The target is a host attachment protein from Maritalea, possibly a single domain of it: MKSVSRRILVASSTMARFFDHLGVGKGLAEIEDKMIERDYLRAQDIQSDAAGRSFASHGDGSSAMEPKTDPTAKAQKDFATELAERLDVDATNKEFENLIIIAAPSMLGDIRNALSDGVKKKVEHELAKDLTHIPPSKIGKHLDDLLVV

The starting antibody Fv, with its heavy (H:) and light (L:) chains each numbered sequentially: VH: DVQLQESGPSLVKPSQTLSLTCSVTGDSVTSYGWSWIRKFPGNRLEYMGFVFRDGTTHYNPSLKSRISITRDTSKNQYYLDLNSVTTEDTATYYCANWYGDYWGQGTLVTVSA VL: DIVLTQSPATLSVTPGNSVSLSCRASQSVSNLFHWYQQKSHESPRLLIKYATTRASGIPSRFSGSGSGTDFTLSINSVETEDFGMYFCQQDLDDPYTFGGGTKLEIK

Modelled complex:
Amino acid sequence: MKSVSRRILVASSTMARFFDHLGVGKGLAEIEDKMIERDYLRAQDIQSDAAGRSFASHGDGSSAMEPKTDPTAKAQKDFATELAERLDVDATNKEFENLIIIAAPSMLGDIRNALSDGVKKKVEHELAKDLTHIPPSKIGKHLDDLLVV
Amino acid sequence: DVQLQESGPSLVKPSQTLSLTCSVTGDSVTSYGWSWIRKFPGNRLEYMGFVFRDGTTHYNPSLKSRISITRDTSKNQYYLDLNSVTTEDTATYYCANWYGDYWGQGTLVTVSA
Amino acid sequence: DIVLTQSPATLSVTPGNSVSLSCRASQSVSNLFHWYQQKSHESPRLLIKYATTRASGIPSRFSGSGSGTDFTLSINSVETEDFGMYFCQQDLDDPYTFGGGTKLEIK
Repeated sequence: MKSVSRRILVASSTMARFFDHLGVGKGLAEIEDKMIERDYLRAQDIQSDAAGRSFASHGDGSSAMEPKTDPTAKAQKDFATELAERLDVDATNKEFENLIIIAAPSMLGDIRNALSDGVKKKVEHELAKDLTHIPPSKIGKHLDDLLVV
Repeated sequence: DVQLQESGPSLVKPSQTLSLTCSVTGDSVTSYGWSWIRKFPGNRLEYMGFVFRDGTTHYNPSLKSRISITRDTSKNQYYLDLNSVTTEDTATYYCANWYGDYWGQGTLVTVSA
Repeated sequence: DIVLTQSPATLSVTPGNSVSLSCRASQSVSNLFHWYQQKSHESPRLLIKYATTRASGIPSRFSGSGSGTDFTLSINSVETEDFGMYFCQQDLDDPYTFGGGTKLEIK
């Protein structure tokens, strides 16, 4: 199976899209059958990154203990773990040589935290942006600083 | 196991260039992004800059045109150059991988006439 | 630049007691936030990564909490080897920045 030079993950708390950079000036090809969306994150109490500020007020005035897991935060961490496991499998199968990760800030942190050492060594660059809603034809403009699409 | 070791002069005169080397063993210098951090007298830490695996550099604006971070894959090393030093650049200098889980032991550099 | 403000600057504690250290960011850093420990004559040691995850080899008496702008490092039942400096750090936005540190010392 032929390895690609660079794979690009674009993720949010609920969605992941994968692209291959086919060569300098050759554009990006979305790998549509690898796209992932997680419905259990859409429960009425689950919030997007844009609404995530409503969680910032988890006031516990006693002993400064925060042992309880926020269900939304756990769902995002579980999804980040799933993406990291997918990347590890694909790297082990030698599908790509280098990786760029583009994700909303909290999702980027969760993905980083979940990556295996093998995948970490393939991470070429990161970008703290949610681009999952950008049409495939326009994703390249957001990457102009990183590569010649 | 990854190990980092800083090397270079312990004394540099004002207006000169401070040049430090970080030697990487246990893995390739191409396996990670790499950082330089310094600790001033009085325990203040400053993130000086870093380089991603793709060669893209990011420098602290306070160091702007004075700083350069480069790599040499044949020697498995990366470098800090800091131009036009003053006594305010006296610090312990650390190399580290970008993720922050591997650090050198640090090297004290004094800038003095 | 994102400013990280740590408080208190110095915290005196008797071994066996528990403490909390605070770090406030001037703007949200989400969970791209880490705690380091630095003892005298040692390099910084990654303690808590991504606000809440203990780094490899870190004892369970250390825990981190918070997100966005307000972060807390908790040390349950402080041991004598825990005395030293503690720094918070953000890596959301360039330049990456450290807090001014909290010195943890014996009471």

All structures and changes in binding described here are computed predictions, and none has been measured.

## H:Y32K with H:D54E

What happens when H:Y32K and H:D54E are made together? H:Tyr32 rests against target Lys121, while H:Asp54 touches target Glu124 and hydrogen-bonds to His125.

The calculation strongly disfavors the pair and yields no reliable binding arrangement. Each new side chain would sit near a like charge, which may be the trouble, though their effects cannot be separated.

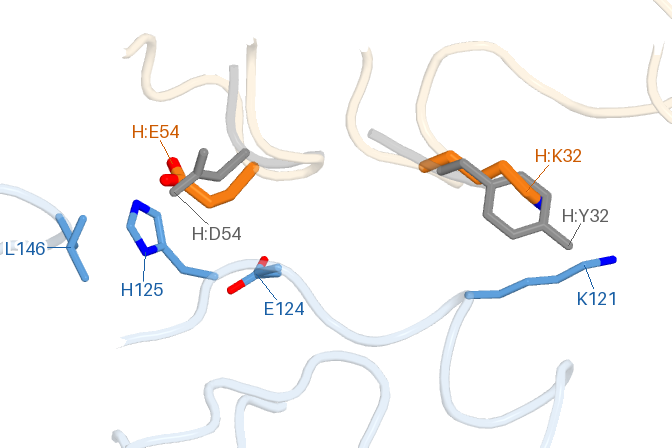
H:D54E and H:Y32K near target Lys121, Glu124 and His125, with old side chains gray, new ones orange and target residues blue. In every panel, a dashed line is a polar contact in that particular model; the discussion ignores those that don't recur across predictions.

## L:N31R

How does L:N31R fare in CDR-L1? L:Asn31 lies against target Ser106 and Gly109, hydrogen-bonding to the Ser106 backbone and to Asp110.

This candidate is heavily disfavored, and its placement on the target becomes uncertain. Arginine could in principle pair with Asp110, but it is probably too long for a spot so close to the helix.

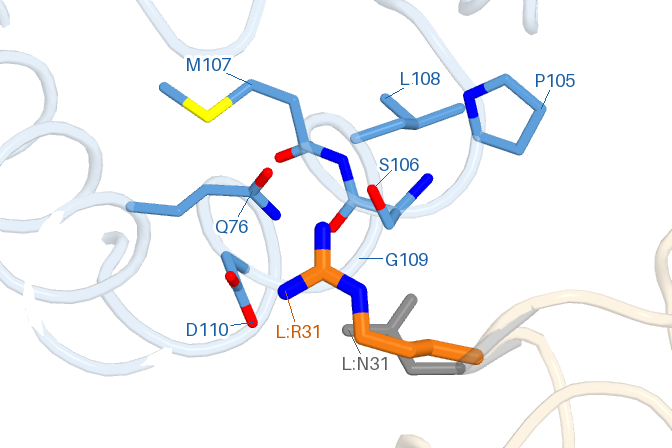
L:N31R laid onto the earlier design's pose, beside target Ser106, Gly109 and Asp110.

## L:L92W

What does a larger side chain do in L:L92W? L:Leu92, in CDR-L3, touches target Pro105.

The calculation goes strongly against it, leaving no trustworthy pose. Tryptophan often stacks well on proline, but here it may need more room than leucine's place allows.

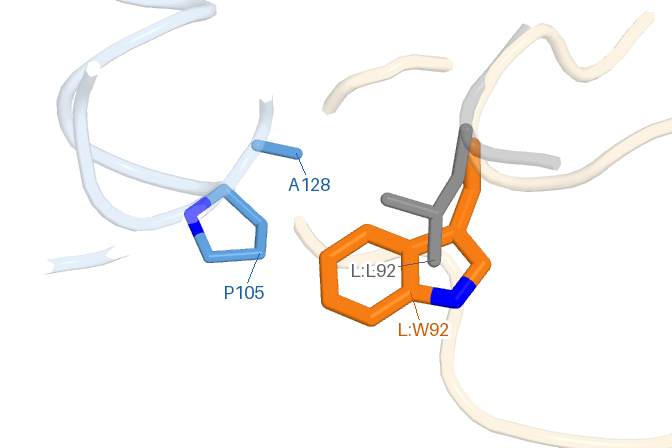
L:L92W with target Pro105 and Ala128.

## H:Y99L

What follows from trading a ring for a branched chain in H:Y99L? H:Tyr99, in CDR-H3, lies against target Arg112 and Lys120.

The swap is disfavored by a wide margin, with no dependable complex predicted. An aromatic face suits the long, positively charged side chains of arginine and lysine, and leucine likely cannot supply that surface.

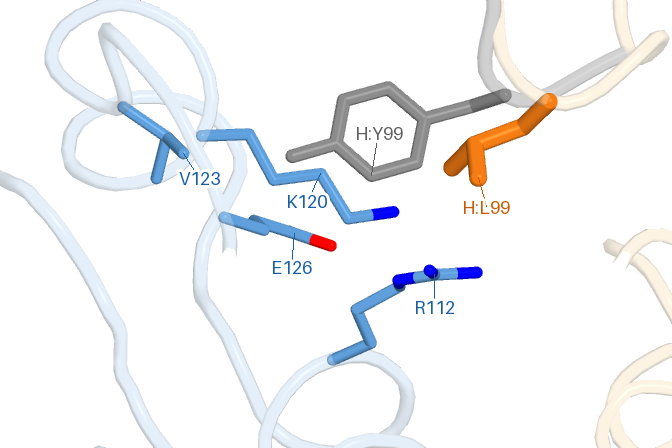
H:Y99L laid onto the earlier design's pose, among target Arg112, Lys120, Val123 and Glu126.

## H:S31N with H:T56I

How do H:S31N and H:T56I work as a pair? H:Ser31 touches target Lys121, and H:Thr56 touches target His125.

The calculation favors this candidate, which becomes the current lead. H:Asn31 stays against Lys121, while H:Ile56 keeps His125 and also reaches target Leu146. Elsewhere, H:Tyr32 loses touch with Lys121, and H:Arg53 no longer nestles against target Val123. The added hydrophobic contact with Leu146 is a plausible benefit, but neither swap is tested alone.

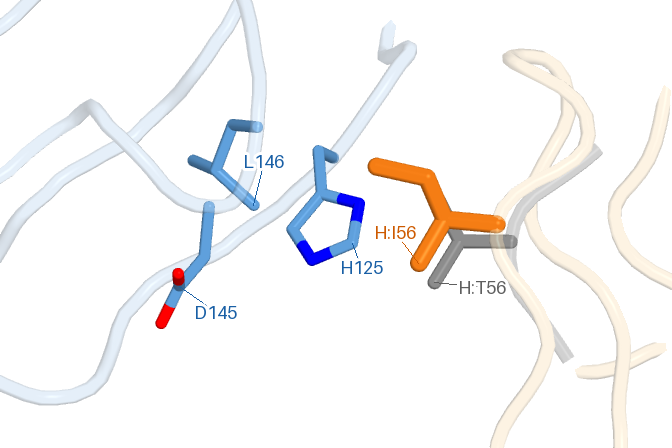
H:T56I with target His125, Asp145 and Leu146.

## H:F52N with L:N31R

What if H:F52N accompanies L:N31R? H:Phe52 leans on target His125, and L:Asn31 hydrogen-bonds to target Ser106 and Asp110.

Against the current lead, the combination is strongly disfavored, and no binding mode is clear. L:N31R had a similar effect by itself, so this says little about the cost of losing the H:Phe52 ring.

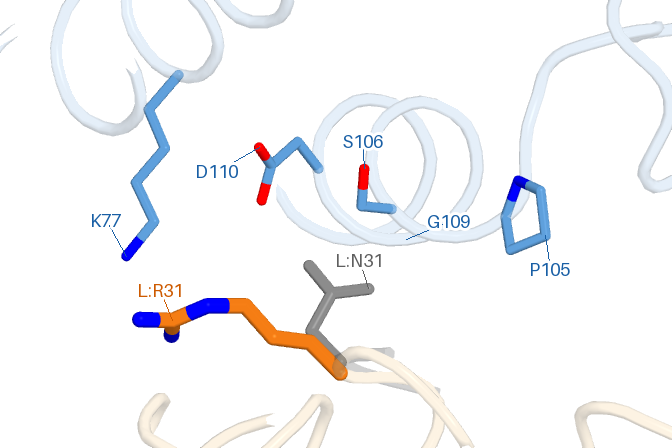
L:N31R laid onto the earlier design's pose, near target Pro105, Ser106, Gly109 and Asp110.

## L:N31G

What does removing the side chain through L:N31G do? L:Asn31 fits against target Ser106 and Gly109 and bonds to the Ser106 backbone and Asp110.

The calculation disfavors it, though less severely than arginine. Glycine makes no lasting contact with the target. Together, the two swaps suggest that this position needs a side chain that is both compact and able to hydrogen-bond.

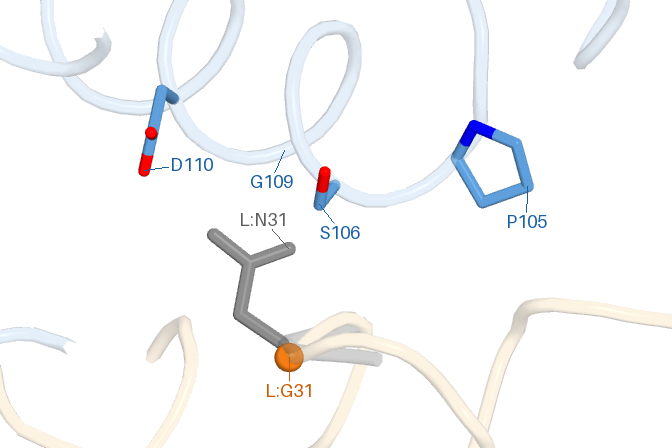
L:N31G with target Pro105, Ser106, Gly109 and Asp110.

## H:F52W

What comes of enlarging the ring with H:F52W? H:Phe52, in CDR-H2, contacts His125 on a target strand.

This swap is favored by the calculation and joins the current lead. H:Trp52 still lies against His125, now hydrogen-bonds to it, and extends to target Glu126; H:Arg53 also picks up contact with target Glu124. Tryptophan's broader ring and its NH group, which phenylalanine lacks, likely explain the gain.

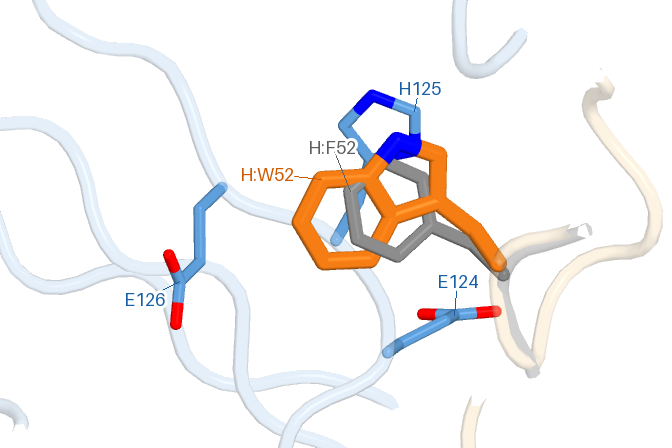
H:F52W beside target Glu124, His125 and Glu126.

## H:R53Y with H:Y99G

Where do H:R53Y and H:Y99G take the design? H:Arg53 hydrogen-bonds to target Asn98 and to the backbone of Lys121, Lys122 and Val123, and it touches Glu124. H:Tyr99 rests on target Arg112 and Lys120.

The pair is sharply disfavored, and the calculation cannot place it with confidence. It removes both a hydrogen-bond network and an aromatic surface, and either loss might be enough.

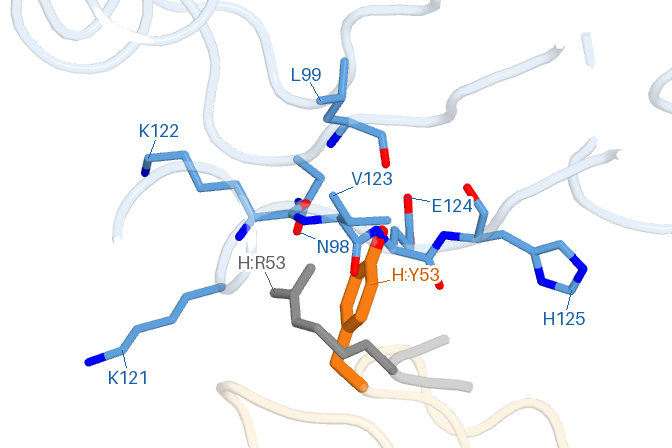
H:R53Y laid onto the earlier design's pose, near target Asn98, Lys121, Lys122 and Val123.

## H:Y99W

How does a different aromatic residue fare in H:Y99W? H:Tyr99 meets target Arg112 and Lys120.

The calculation favors tryptophan, and the swap is carried into the current lead. H:Trp99 keeps both contacts and adds target Val123, while L:Leu32 comes to touch Arg112. Set beside leucine and glycine, this suggests that a broad aromatic face best covers these cationic side chains and the hydrophobic valine.

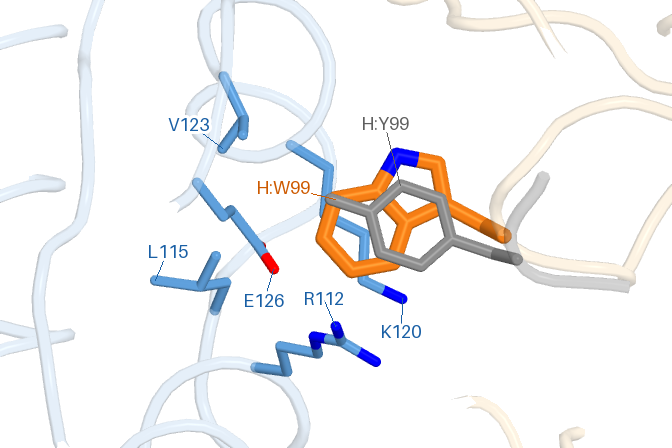
H:Y99W among target Arg112, Leu115, Lys120 and Val123.

## H:R53I

What is the effect of H:R53I on its own? H:Arg53 lies along target Lys121 and Lys122, hydrogen-bonding to their backbone, to that of Val123, and to Asn98.

Isoleucine is strongly disfavored, with no convincing pose. Its short, nonpolar side chain cannot donate hydrogen bonds, so the target's backbone oxygens probably lose their partner.

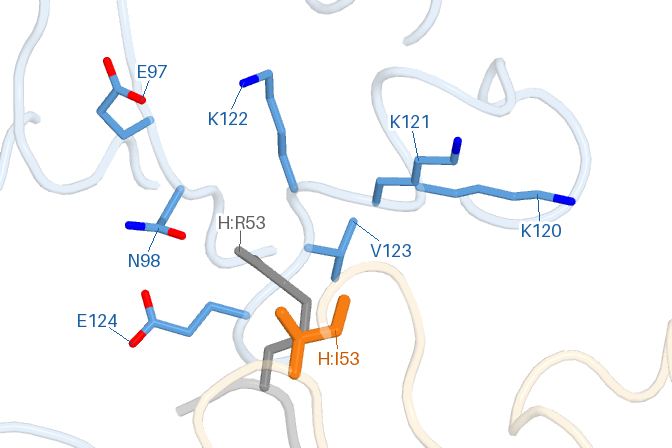
H:R53I near target Asn98, Lys121, Lys122 and Val123.

## H:R53M

And what of a longer, flexible replacement, H:R53M? Again the starting point is H:Arg53, bonded to target Asn98 and the backbone from Lys121 to Val123.

Methionine too is heavily disfavored, and its binding arrangement is unresolved. It mimics arginine's stalk but lacks the guanidinium tip. That group's hydrogen bonds appear to be what matters, and neither isoleucine nor tyrosine could reproduce them either.

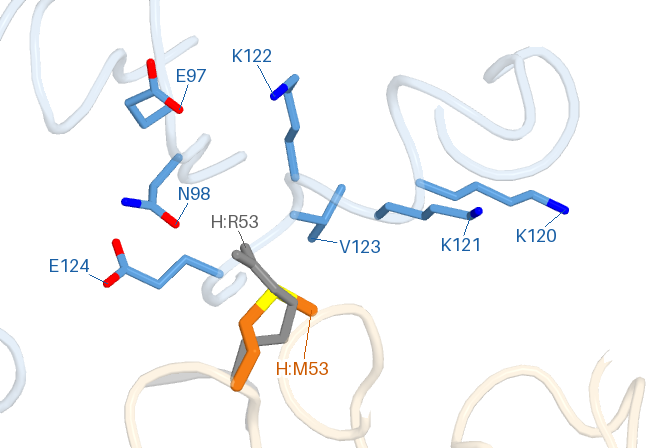
H:R53M laid onto the earlier design's pose, near target Asn98, Lys121, Lys122 and Val123.

## L:D91H

What changes with L:D91H? L:Asp91, in CDR-L3, forms a salt bridge with target Arg112.

The calculation is essentially indifferent, so the current lead keeps aspartate. L:His91 hydrogen-bonds to Arg112 through both side chain and backbone. H:Trp52 trades target Glu126 for Glu124, L:Leu32 gains target Gly109, and L:Ser30 and L:Asn31 lose their bonds to the target's Ser106 backbone. Gains and losses seem to cancel.

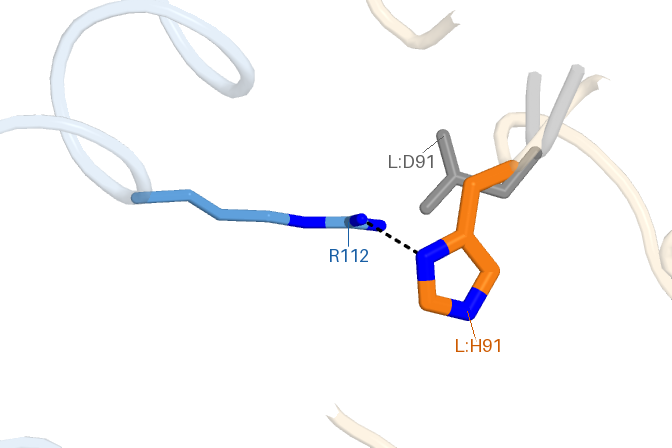
L:D91H with target Arg112.

## H:N31A with H:Y32W

How does CDR-H1 respond to H:N31A with H:Y32W? In the current lead, H:Asn31 and H:Tyr32 both touch target Lys121.

This candidate is disfavored by a large margin. Both new residues still touch Lys121, so the local contacts do not explain the drop. L:Ser30 and L:Asn31 lose their bonds to the target's Ser106 backbone, but that also happens with the neutral L:D91H. Neither swap can be singled out.

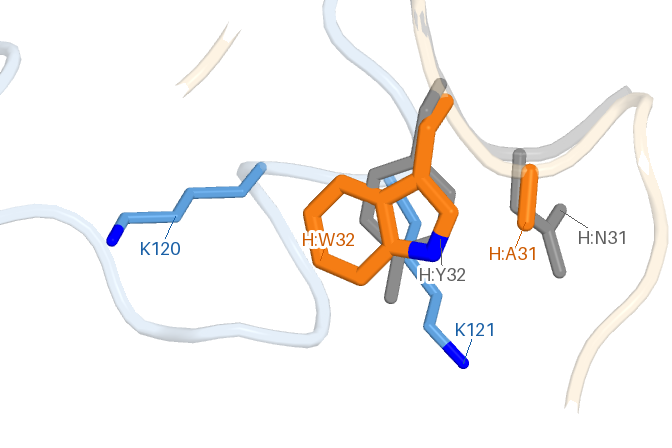
H:Y32W and H:N31A near target Lys120 and Lys121.

## What this target wants

The best design overall carries H:S31N, H:T56I, H:F52W and H:Y99W. It is strongly favored over the start, and its interface is predicted with confidence.

Its sequence is: VH: DVQLQESGPSLVKPSQTLSLTCSVTGDSVTNYGWSWIRKFPGNRLEYMGFVWRDGITHYNPSLKSRISITRDTSKNQYYLDLNSVTTEDTATYYCANWWGDYWGQGTLVTVSA VL: DIVLTQSPATLSVTPGNSVSLSCRASQSVSNLFHWYQQKSHESPRLLIKYATTRASGIPSRFSGSGSGTDFTLSINSVETEDFGMYFCQQDLDDPYTFGGGTKLEIK

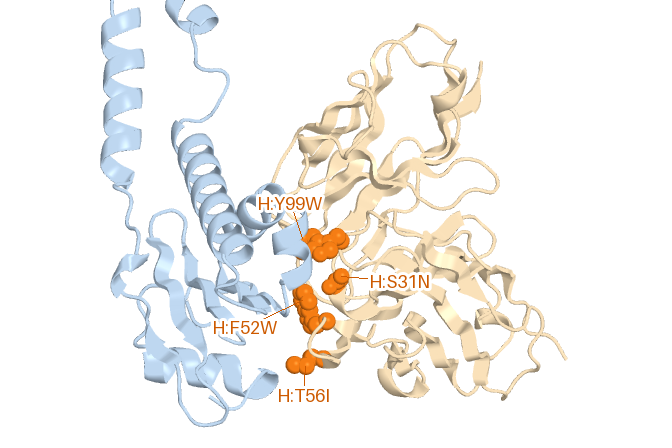
The whole final complex, with the target pale blue, the binder pale orange and side chains that differ from the start as orange spheres.

The predictions favor keeping the hydrogen-bonding residues that meet the target's backbone: H:Arg53 at Lys121 through Val123, and the compact L:Asn31 at Ser106, where it also bonds to Asp110. They favor broad aromatic side chains nearby, with H:Trp52 on target His125 and H:Trp99 across target Arg112, Lys120 and Val123. Hydrophobic H:Ile56 reaches target Leu146, although its benefit is seen only together with H:Asn31. Opposite target Arg112, L:Asp91 and L:His91 serve about equally.

The calculation argues against nonpolar replacements for H:Arg53, losing the ring at H:Tyr99, and either arginine or glycine in place of L:Asn31. Extra bulk does not suit every site, as L:L92W shows. It also favors retaining H:Tyr32 and H:Asp54, though the evidence there comes only from paired swaps.